User: The target is a ribosome maturation factor RimP N-terminal domain-containing protein from Lachnospiraceae, possibly just one domain of it.

Target sequence: MRHEIKKIAKITDELTTFFLEYNAKIVEIKLEETGENKIISVLAKQIDNVDEVIKEIKEHLSYERAIEMEEYYWELTGESECHDGLSLVGVMVDEASLDYSIEDSFVYVELIRKHEVQRKKK

Starting nanobody: QVQLVESGGGSVQAGGSLRLSCAASGKTSFINSLGWFRQAPGKEREGVAALFTGRGKTYYADSVKGRFTVSLDNAKNTVYLQMNSLKPEDTALYYCAASSLLRPPTIDEEKFAYWGQGTQVTVSA

The predicted pose of the binder on its target:
């Protein structure tokens, strides 16, 4: 998997951009490595229009991971000024989970990206 | 907490149909997928079908594909399993399960955090 560090950073960038576009006042990010897994957790708080945020996440993070699409999008999205990036996040991660509170105006997303190359592979 | 309650089990002859229901109540905000599992006597529990709420994607075990259909009524927080063309090997205790995952890659029970008590389905030859 080439550019792994930059891909993790891109996932974080897309999620942060998305939440800030919905006026989240607080965005907390946790990056964690456990065995073969990279775990990316984002907690966004004080969001305007939480219902629409939830809808967008459910729609766009339901895409399955697709390594061919991941490489294609990686080459296309490096310089985009318009972030259409939740679908990009979706194809770059193996698992995605969501929790939220409409009343407390928060959204929590947890993403798992696994190593696709299981051996030494250079 | 969330509670999952299954209903609709019963006895039918081979070739018959049943519709199972699973009602979710309590804190349901984290439920992004709902699945059906089954356990035949003396066997391990296996995944049957699942539905993911974001894009309405469904997954089926090969043994039930084409015969079973999972669906969701968002207004009632209720998932259904329509079982057609039932076979004696479909006899089992059927469980509803819930997960915060938007899309699991497989129907694995380890991905589902909350479980109902089960409803019995018996299919006679």
């Amino acid at each position: 998997m080439r550019h792994e560090i930059k891909k993790i950073a891109k996932i974080t960038d897309e999620l942060t951009t998305f939440f800030l576009e919905y006026n989240a006042k607080i965005v907390e990010i946790k990056l964690e490595e456990t065995g073969e897994n990279k775990i990316i957790s984002v907690l966004a708080k004080q969001i305007d229009n939480v219902d629409e945020v939830i809808k967008e996440i459910k729609e766009h993070l339901s895409y399955e991971r697709a390594i061919e699409m991941e490489e294609y999008y990686w080459e296309l999205t490096g310089e985009s000024e318009c972030h259409d990036g939740l679908s990009l996040v979706g194809v770059m991660v193996d698992e995605a989970s969501l929790d939220y509170s409409i009343e407390d105006s928060f959204v929590y997303v947890e993403l798992i990206r696994k190593h696709e190359v299981q051996r030494k592979k250079k | 907490q969330v509670q999952l309650v299954e209903s609709g089990g019963g006895s039918v002859q081979a070739g018959g149909s049943l519709r199972l229901s699973c009602a979710a109540s309590g804190k349901t905000s984290f439920i992004n997928s709902l699945g059906w599992f089954r356990q035949a006597p003396g066997k391990e529990r296996e995944g049957v079908a699942a539905l993911f709420t974001g894009r309405g994607k469904t997954y089926y075990a090969d043994s039930v594909k084409g015969r079973f259909t999972v669906s969701l009524d968002n207004a009632k927080n209720t998932v259904y399993l329509q079982m057609n063309s039932l076979k004696p090997e479909d006899t089992a205790l059927y469980y509803c399960a819930a997960s915060s995952l938007l899309r699991p890659p497989t129907i694995d029970e380890e991905k589902f955090a909350y479980w109902g008590q089960g409803t019995q389905v018996t299919v006679s030859a």

How does the nanobody sit?

Model: The structures and outcomes here are all computed, by modelling the complex and assessing its interface, rather than measured. Numbering is sequential along each chain, not an antibody scheme.

In CDR3, binder Leu102 lies against target Lys58, Leu61, Ala96 and Leu98, pairing backbones with Ala96. Binder Arg103 hydrogen-bonds to the backbone of target Tyr63, Gly90 and Val93, and binder Lys111 forms a salt bridge with target Glu95. CDR1 meets the target strand at Leu98 to Tyr100, while CDR2 meets Ser62 to Glu64.

User: Characterise the predicted binding outcome of Phe30 to Ile with Arg103 to Lys.

Model: Improved binding is predicted. Lys103 keeps arginine's hydrogen bonds to the target backbone and gains contact with target Asp94 and Glu95, acidic neighbours that may suit its charge. Ile30 only grazes target Asp99, where phenylalanine rested, and binder Asn32 loses a hydrogen bond to target Leu98. Neither mutation can be credited alone, and both enter the parent sequence.

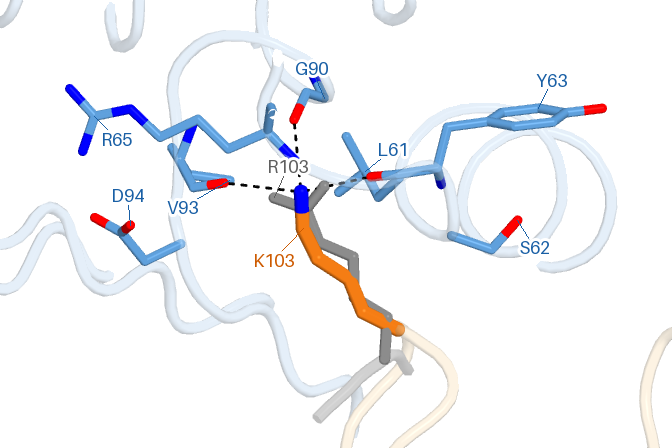
Arg103 to Lys near target Tyr63, Gly90 and Val93, with the old side chain gray, the new one orange and target residues blue. In every panel, a dashed line is a polar contact in that particular model; the description keeps to bonds found in a majority of the models.

User: Indicate whether Leu102 to Glu raises, lowers or preserves predicted binding.

Model: It lowers it sharply, and the mutant cannot be placed reliably on the target. Leucine sits against target Leu61, Ala96 and Leu98, a nonpolar patch where a carboxylate would probably shed water without finding a compensating partner. Leu102 stays.

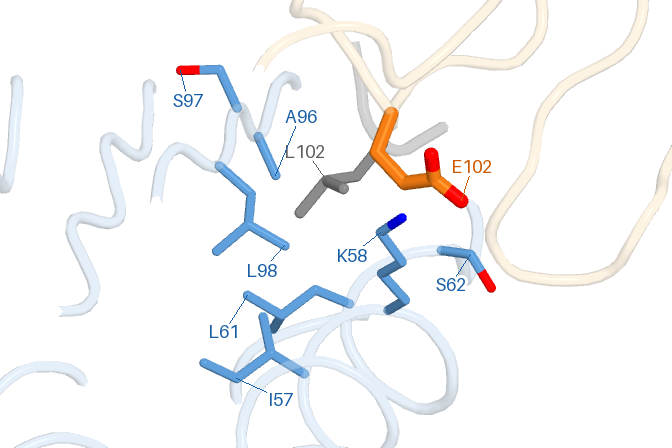
Leu102 to Glu beside target Leu61, Ala96 and Leu98.

User: Before I order Leu101 to Arg with Leu102 to Glu, does the pair hurt binding?

Model: Yes, predicted binding suffers badly, again with no dependable docking. Leu101 only brushes target Glu95 and Ala96. Arginine might seem a good partner for that acid, but it does not rescue Glu102, which is already very damaging alone. Neither is kept.

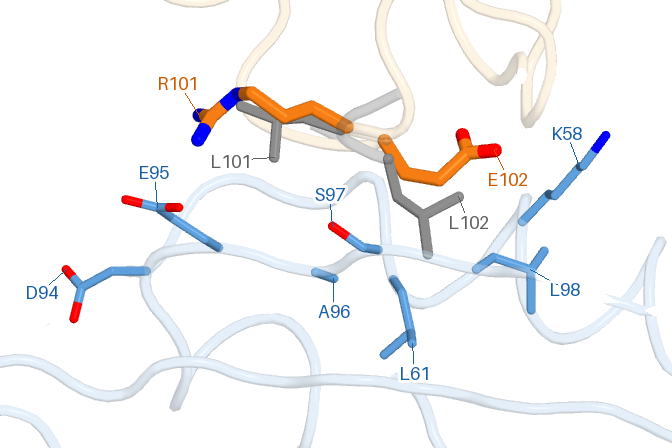
Leu101 to Arg and Leu102 to Glu near target Glu95, Ala96 and Leu98.

User: Does Ser29 to Asn favour binding or disfavour it?

Model: It favours it in the prediction. In the current parent, serine simply rests against target Tyr100, and asparagine does the same, so the contacts do not explain the gain. Asn29 joins the parent sequence.

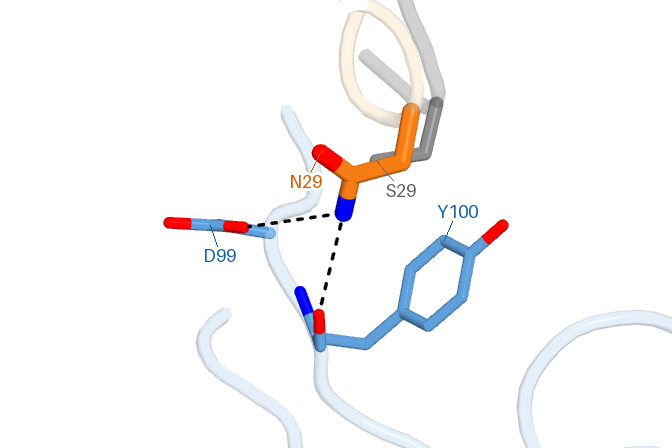
Ser29 to Asn beside target Asp99 and Tyr100.

User: How would you characterise Asn32 to Lys with Phe52 to Leu?

Model: Severely impaired binding is predicted, with no credible placement. Asn32 lies at the fringe of target Lys58, so lysine could bring like charges together. Phe52, in CDR2, leans on target Ser62, and leucine offers less surface. Either could be responsible, and both are dropped.

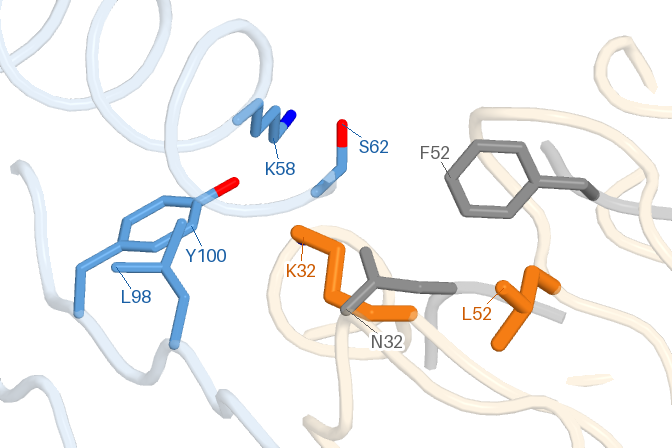
Asn32 to Lys and Phe52 to Leu near target Lys58 and Ser62.

User: Do Arg55 to Phe and Leu102 to Pro raise, lower or preserve binding?

Model: They lower predicted binding greatly, leaving the pose uncertain. Phenylalanine cannot make Arg55's hydrogen bond to target Ser62. Proline lacks a backbone NH and restricts the loop, which could disrupt Leu102's pairing with target Ala96. The effects are not separated, and the parent stands.

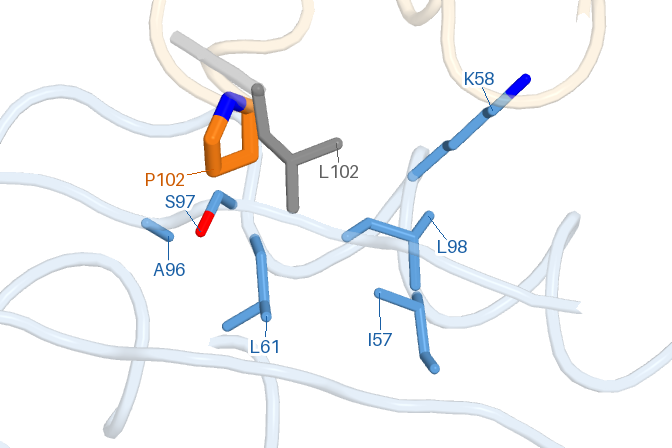
Leu102 to Pro near target Leu61, Ala96 and Leu98.

User: If I order Arg55 to Thr with Leu102 to Tyr, should I expect binding to suffer?

Model: Yes, a large loss is expected, and no convincing complex emerges. Threonine may be too short to reach target Ser62, while tyrosine may be too bulky for leucine's place between the target's helix and strand. Neither carries forward.

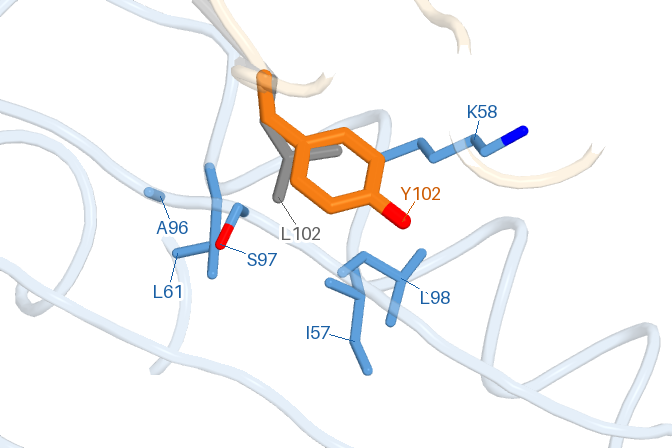
Leu102 to Tyr, laid onto the earlier design's pose, near target Lys58, Leu61 and Leu98.

User: Is binding favoured or disfavoured by Arg55 to Asp with Ser100 to Arg?

Model: Favoured, according to the model. Asp55 gives up the hydrogen bond to target Ser62 and makes no lasting contact, so that bond looks dispensable. This points toward position 102 in the previous two mutants. Binder Arg100 settles against target Ser97, which serine only skimmed. That added contact may help, though neither mutation is isolated. Both join the parent sequence.

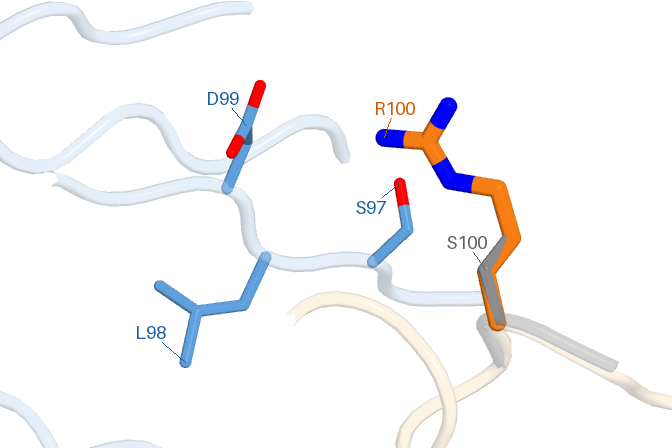
Ser100 to Arg beside target Ser97, Leu98 and Asp99.

User: Characterise the outcome of Leu101 to Val with Leu102 to Tyr.

Model: Predicted binding is heavily impaired, without a trustworthy pose. Valine shortens a side chain that now rests on target Glu95. Tyr102 has appeared with two different partners and the same result, making it the likelier cause. Both leucines stay.

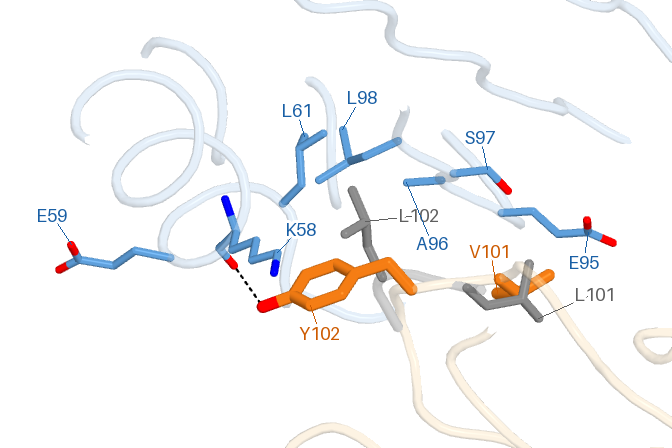
Leu101 to Val and Leu102 to Tyr near target Leu61, Glu95 and Leu98.

User: Indicate whether returning Asn29 to Ser raises, lowers or preserves binding.

Model: It lowers predicted binding. In this parent, Asn29 both touches target Tyr100 and hydrogen-bonds to its backbone, whereas serine keeps only the touch. The longer amide plausibly reaches that backbone more readily, so Asn29 remains.

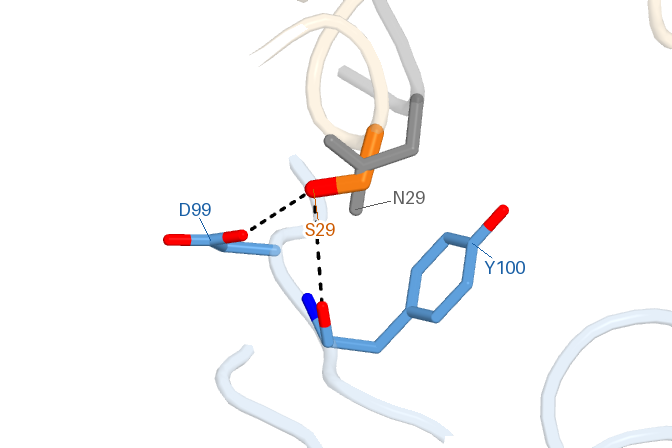
Asn29 to Ser next to target Asp99 and Tyr100.

User: Before Lys103 to His goes on my order sheet, does it hurt binding?

Model: Yes, predicted binding drops steeply. Lysine hydrogen-bonds to the backbone of target Leu61, Tyr63, Gly90 and Val93. Histidine loses those bonds and only grazes target Ser62, Asp94 and Glu95. A short, mostly neutral ring probably cannot replace a long chain delivering positive charge to backbone carbonyls. Lys103 stays.

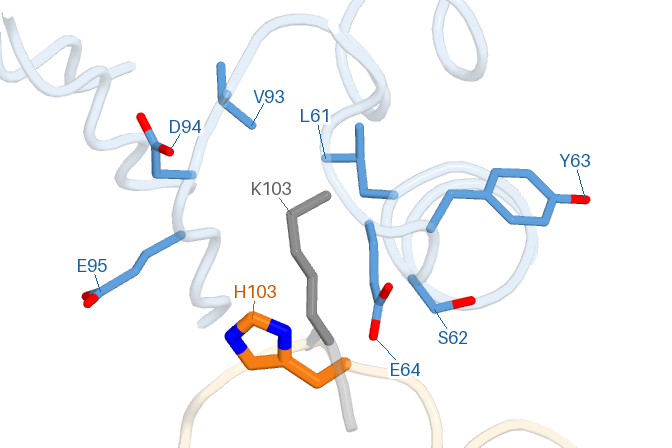
Lys103 to His near target Ser62, Tyr63, Val93 and Asp94.

User: Do Asn29 to Asp and Lys103 to Gln favour binding or disfavour it?

Model: They disfavour it in the prediction. Gln103 bonds to the backbone of target Tyr63 and Ala96, but loses Leu61, Gly90 and Val93, along with lysine's charge. Asp29 still hydrogen-bonds to target Tyr100, though no longer to its backbone, and brings an acid near target Asp99. Either could contribute, and neither is retained.

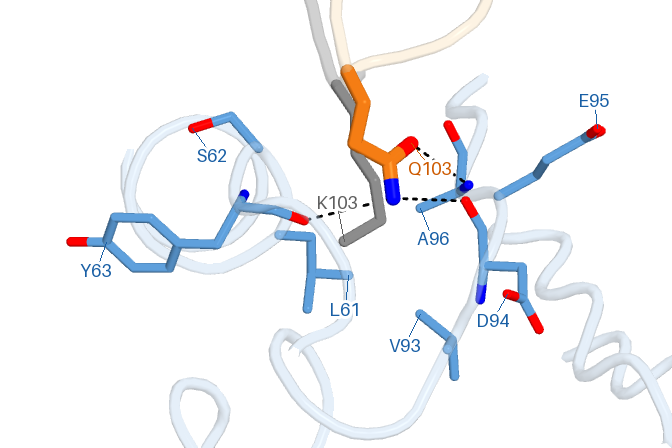
Lys103 to Gln near target Ser62, Tyr63, Glu95 and Ala96.

User: What is the binding outcome of Ile30 to Asn with Arg100 to Glu?

Model: Impaired binding is predicted. Asn30 replaces isoleucine's close contact with target Asp99 by a hydrogen bond, but binder Glu100 loses hold of target Ser97 and may be repelled by this acidic strand. Binder Asn29 also loses its bond to the target backbone, and binder Leu101 and Lys111 let go of target Glu95. The cause is unresolved, and the parent is unchanged.

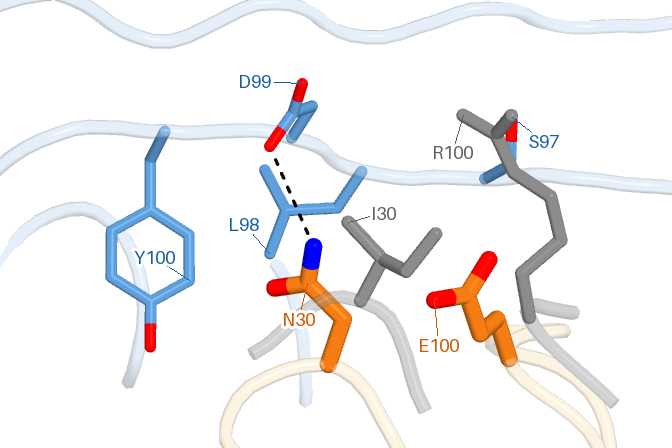
Ile30 to Asn and Arg100 to Glu near target Ser97 and Asp99.

User: Does Leu102 to Ile raise, lower or preserve binding?

Model: It lowers predicted binding, though less than the other replacements here. Isoleucine keeps the backbone pairing with target Ala96 and still meets Leu61 and Leu98, while trading Ser97 for Lys58. Branching closer to the backbone may fit less well, suggesting that shape matters as well as hydrophobicity. Leucine stays.

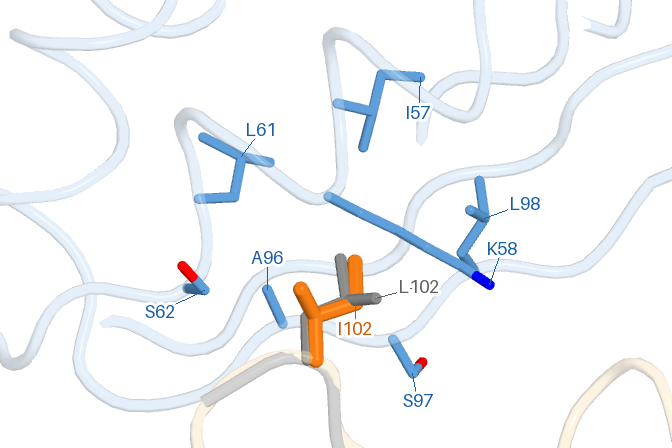
Leu102 to Ile among target Lys58, Leu61, Ser97 and Leu98.

User: Before I order Thr106 to Gly with Ala113 to Asp, do they hurt binding?

Model: No, they are actually predicted to help. Neither CDR3 position holds a contact with the target, before or after. Binder Leu102 gains target Lys58, while binder Arg100 leaves target Ser97 and binder Lys111 loses its salt bridge with target Glu95. An effect on loop shape is possible, but the contacts offer no clear explanation. Both are kept.

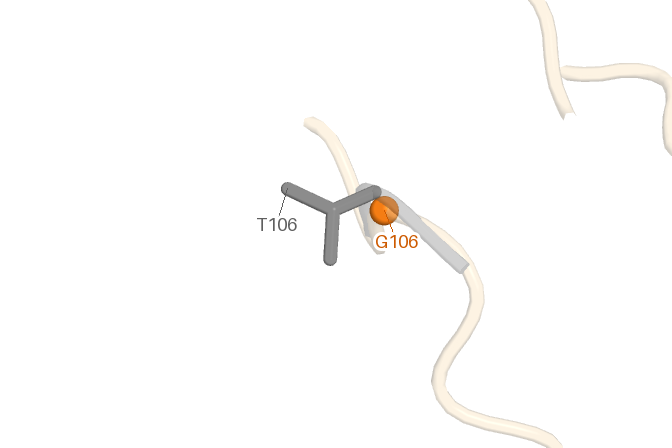
Thr106 to Gly, with no target residue close enough to be drawn.

User: Which design comes out best overall?

Model: That last mutant, carrying Asn29, Ile30, Asp55, Arg100, Lys103, Gly106 and Asp113. It is predicted to bind far better than the start, although confidence in its interface is moderate.

Final sequence: QVQLVESGGGSVQAGGSLRLSCAASGKTNIINSLGWFRQAPGKEREGVAALFTGDGKTYYADSVKGRFTVSLDNAKNTVYLQMNSLKPEDTALYYCAASRLLKPPGIDEEKFDYWGQGTQVTVSA

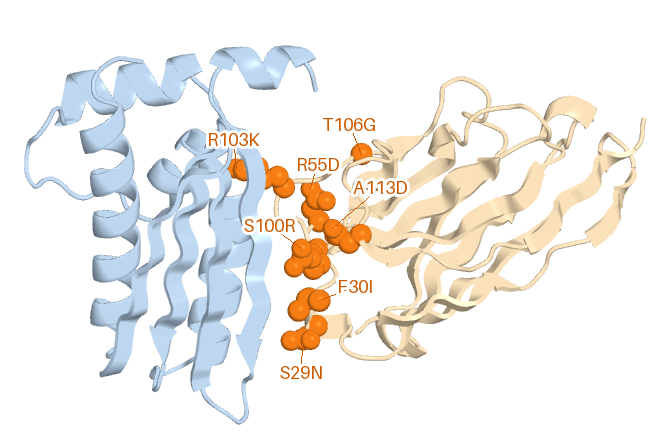
The whole final complex, with the target pale blue, the binder pale orange and side chains that differ from the start as orange spheres.

User: What does this target want from a binder?

Model: The predictions favour an interface centred on two CDR3 residues. Position 102 suits leucine, covering target Leu61, Ala96 and Leu98 while pairing backbones with Ala96. Position 103 suits a long, positive side chain, lysine in the best design, reaching the backbone of target Leu61, Tyr63, Gly90 and Val93.

Around them, the predictions favour binder Asn29 bonding to the backbone of target Tyr100. In the final model, binder Ile30 rests on target Asp99, binder Lys27 forms a salt bridge with that acid, and binder Leu101 meets target Glu95, though none of these is tested alone. The starting contacts of binder Arg55 and Lys111 appear dispensable.

The predictions argue against glutamate or even isoleucine at 102, and histidine at 103. On evidence from paired mutations only, they also discourage proline or tyrosine at 102, glutamine at 103, acids at 29 or 100, and Lys32 together with Leu52.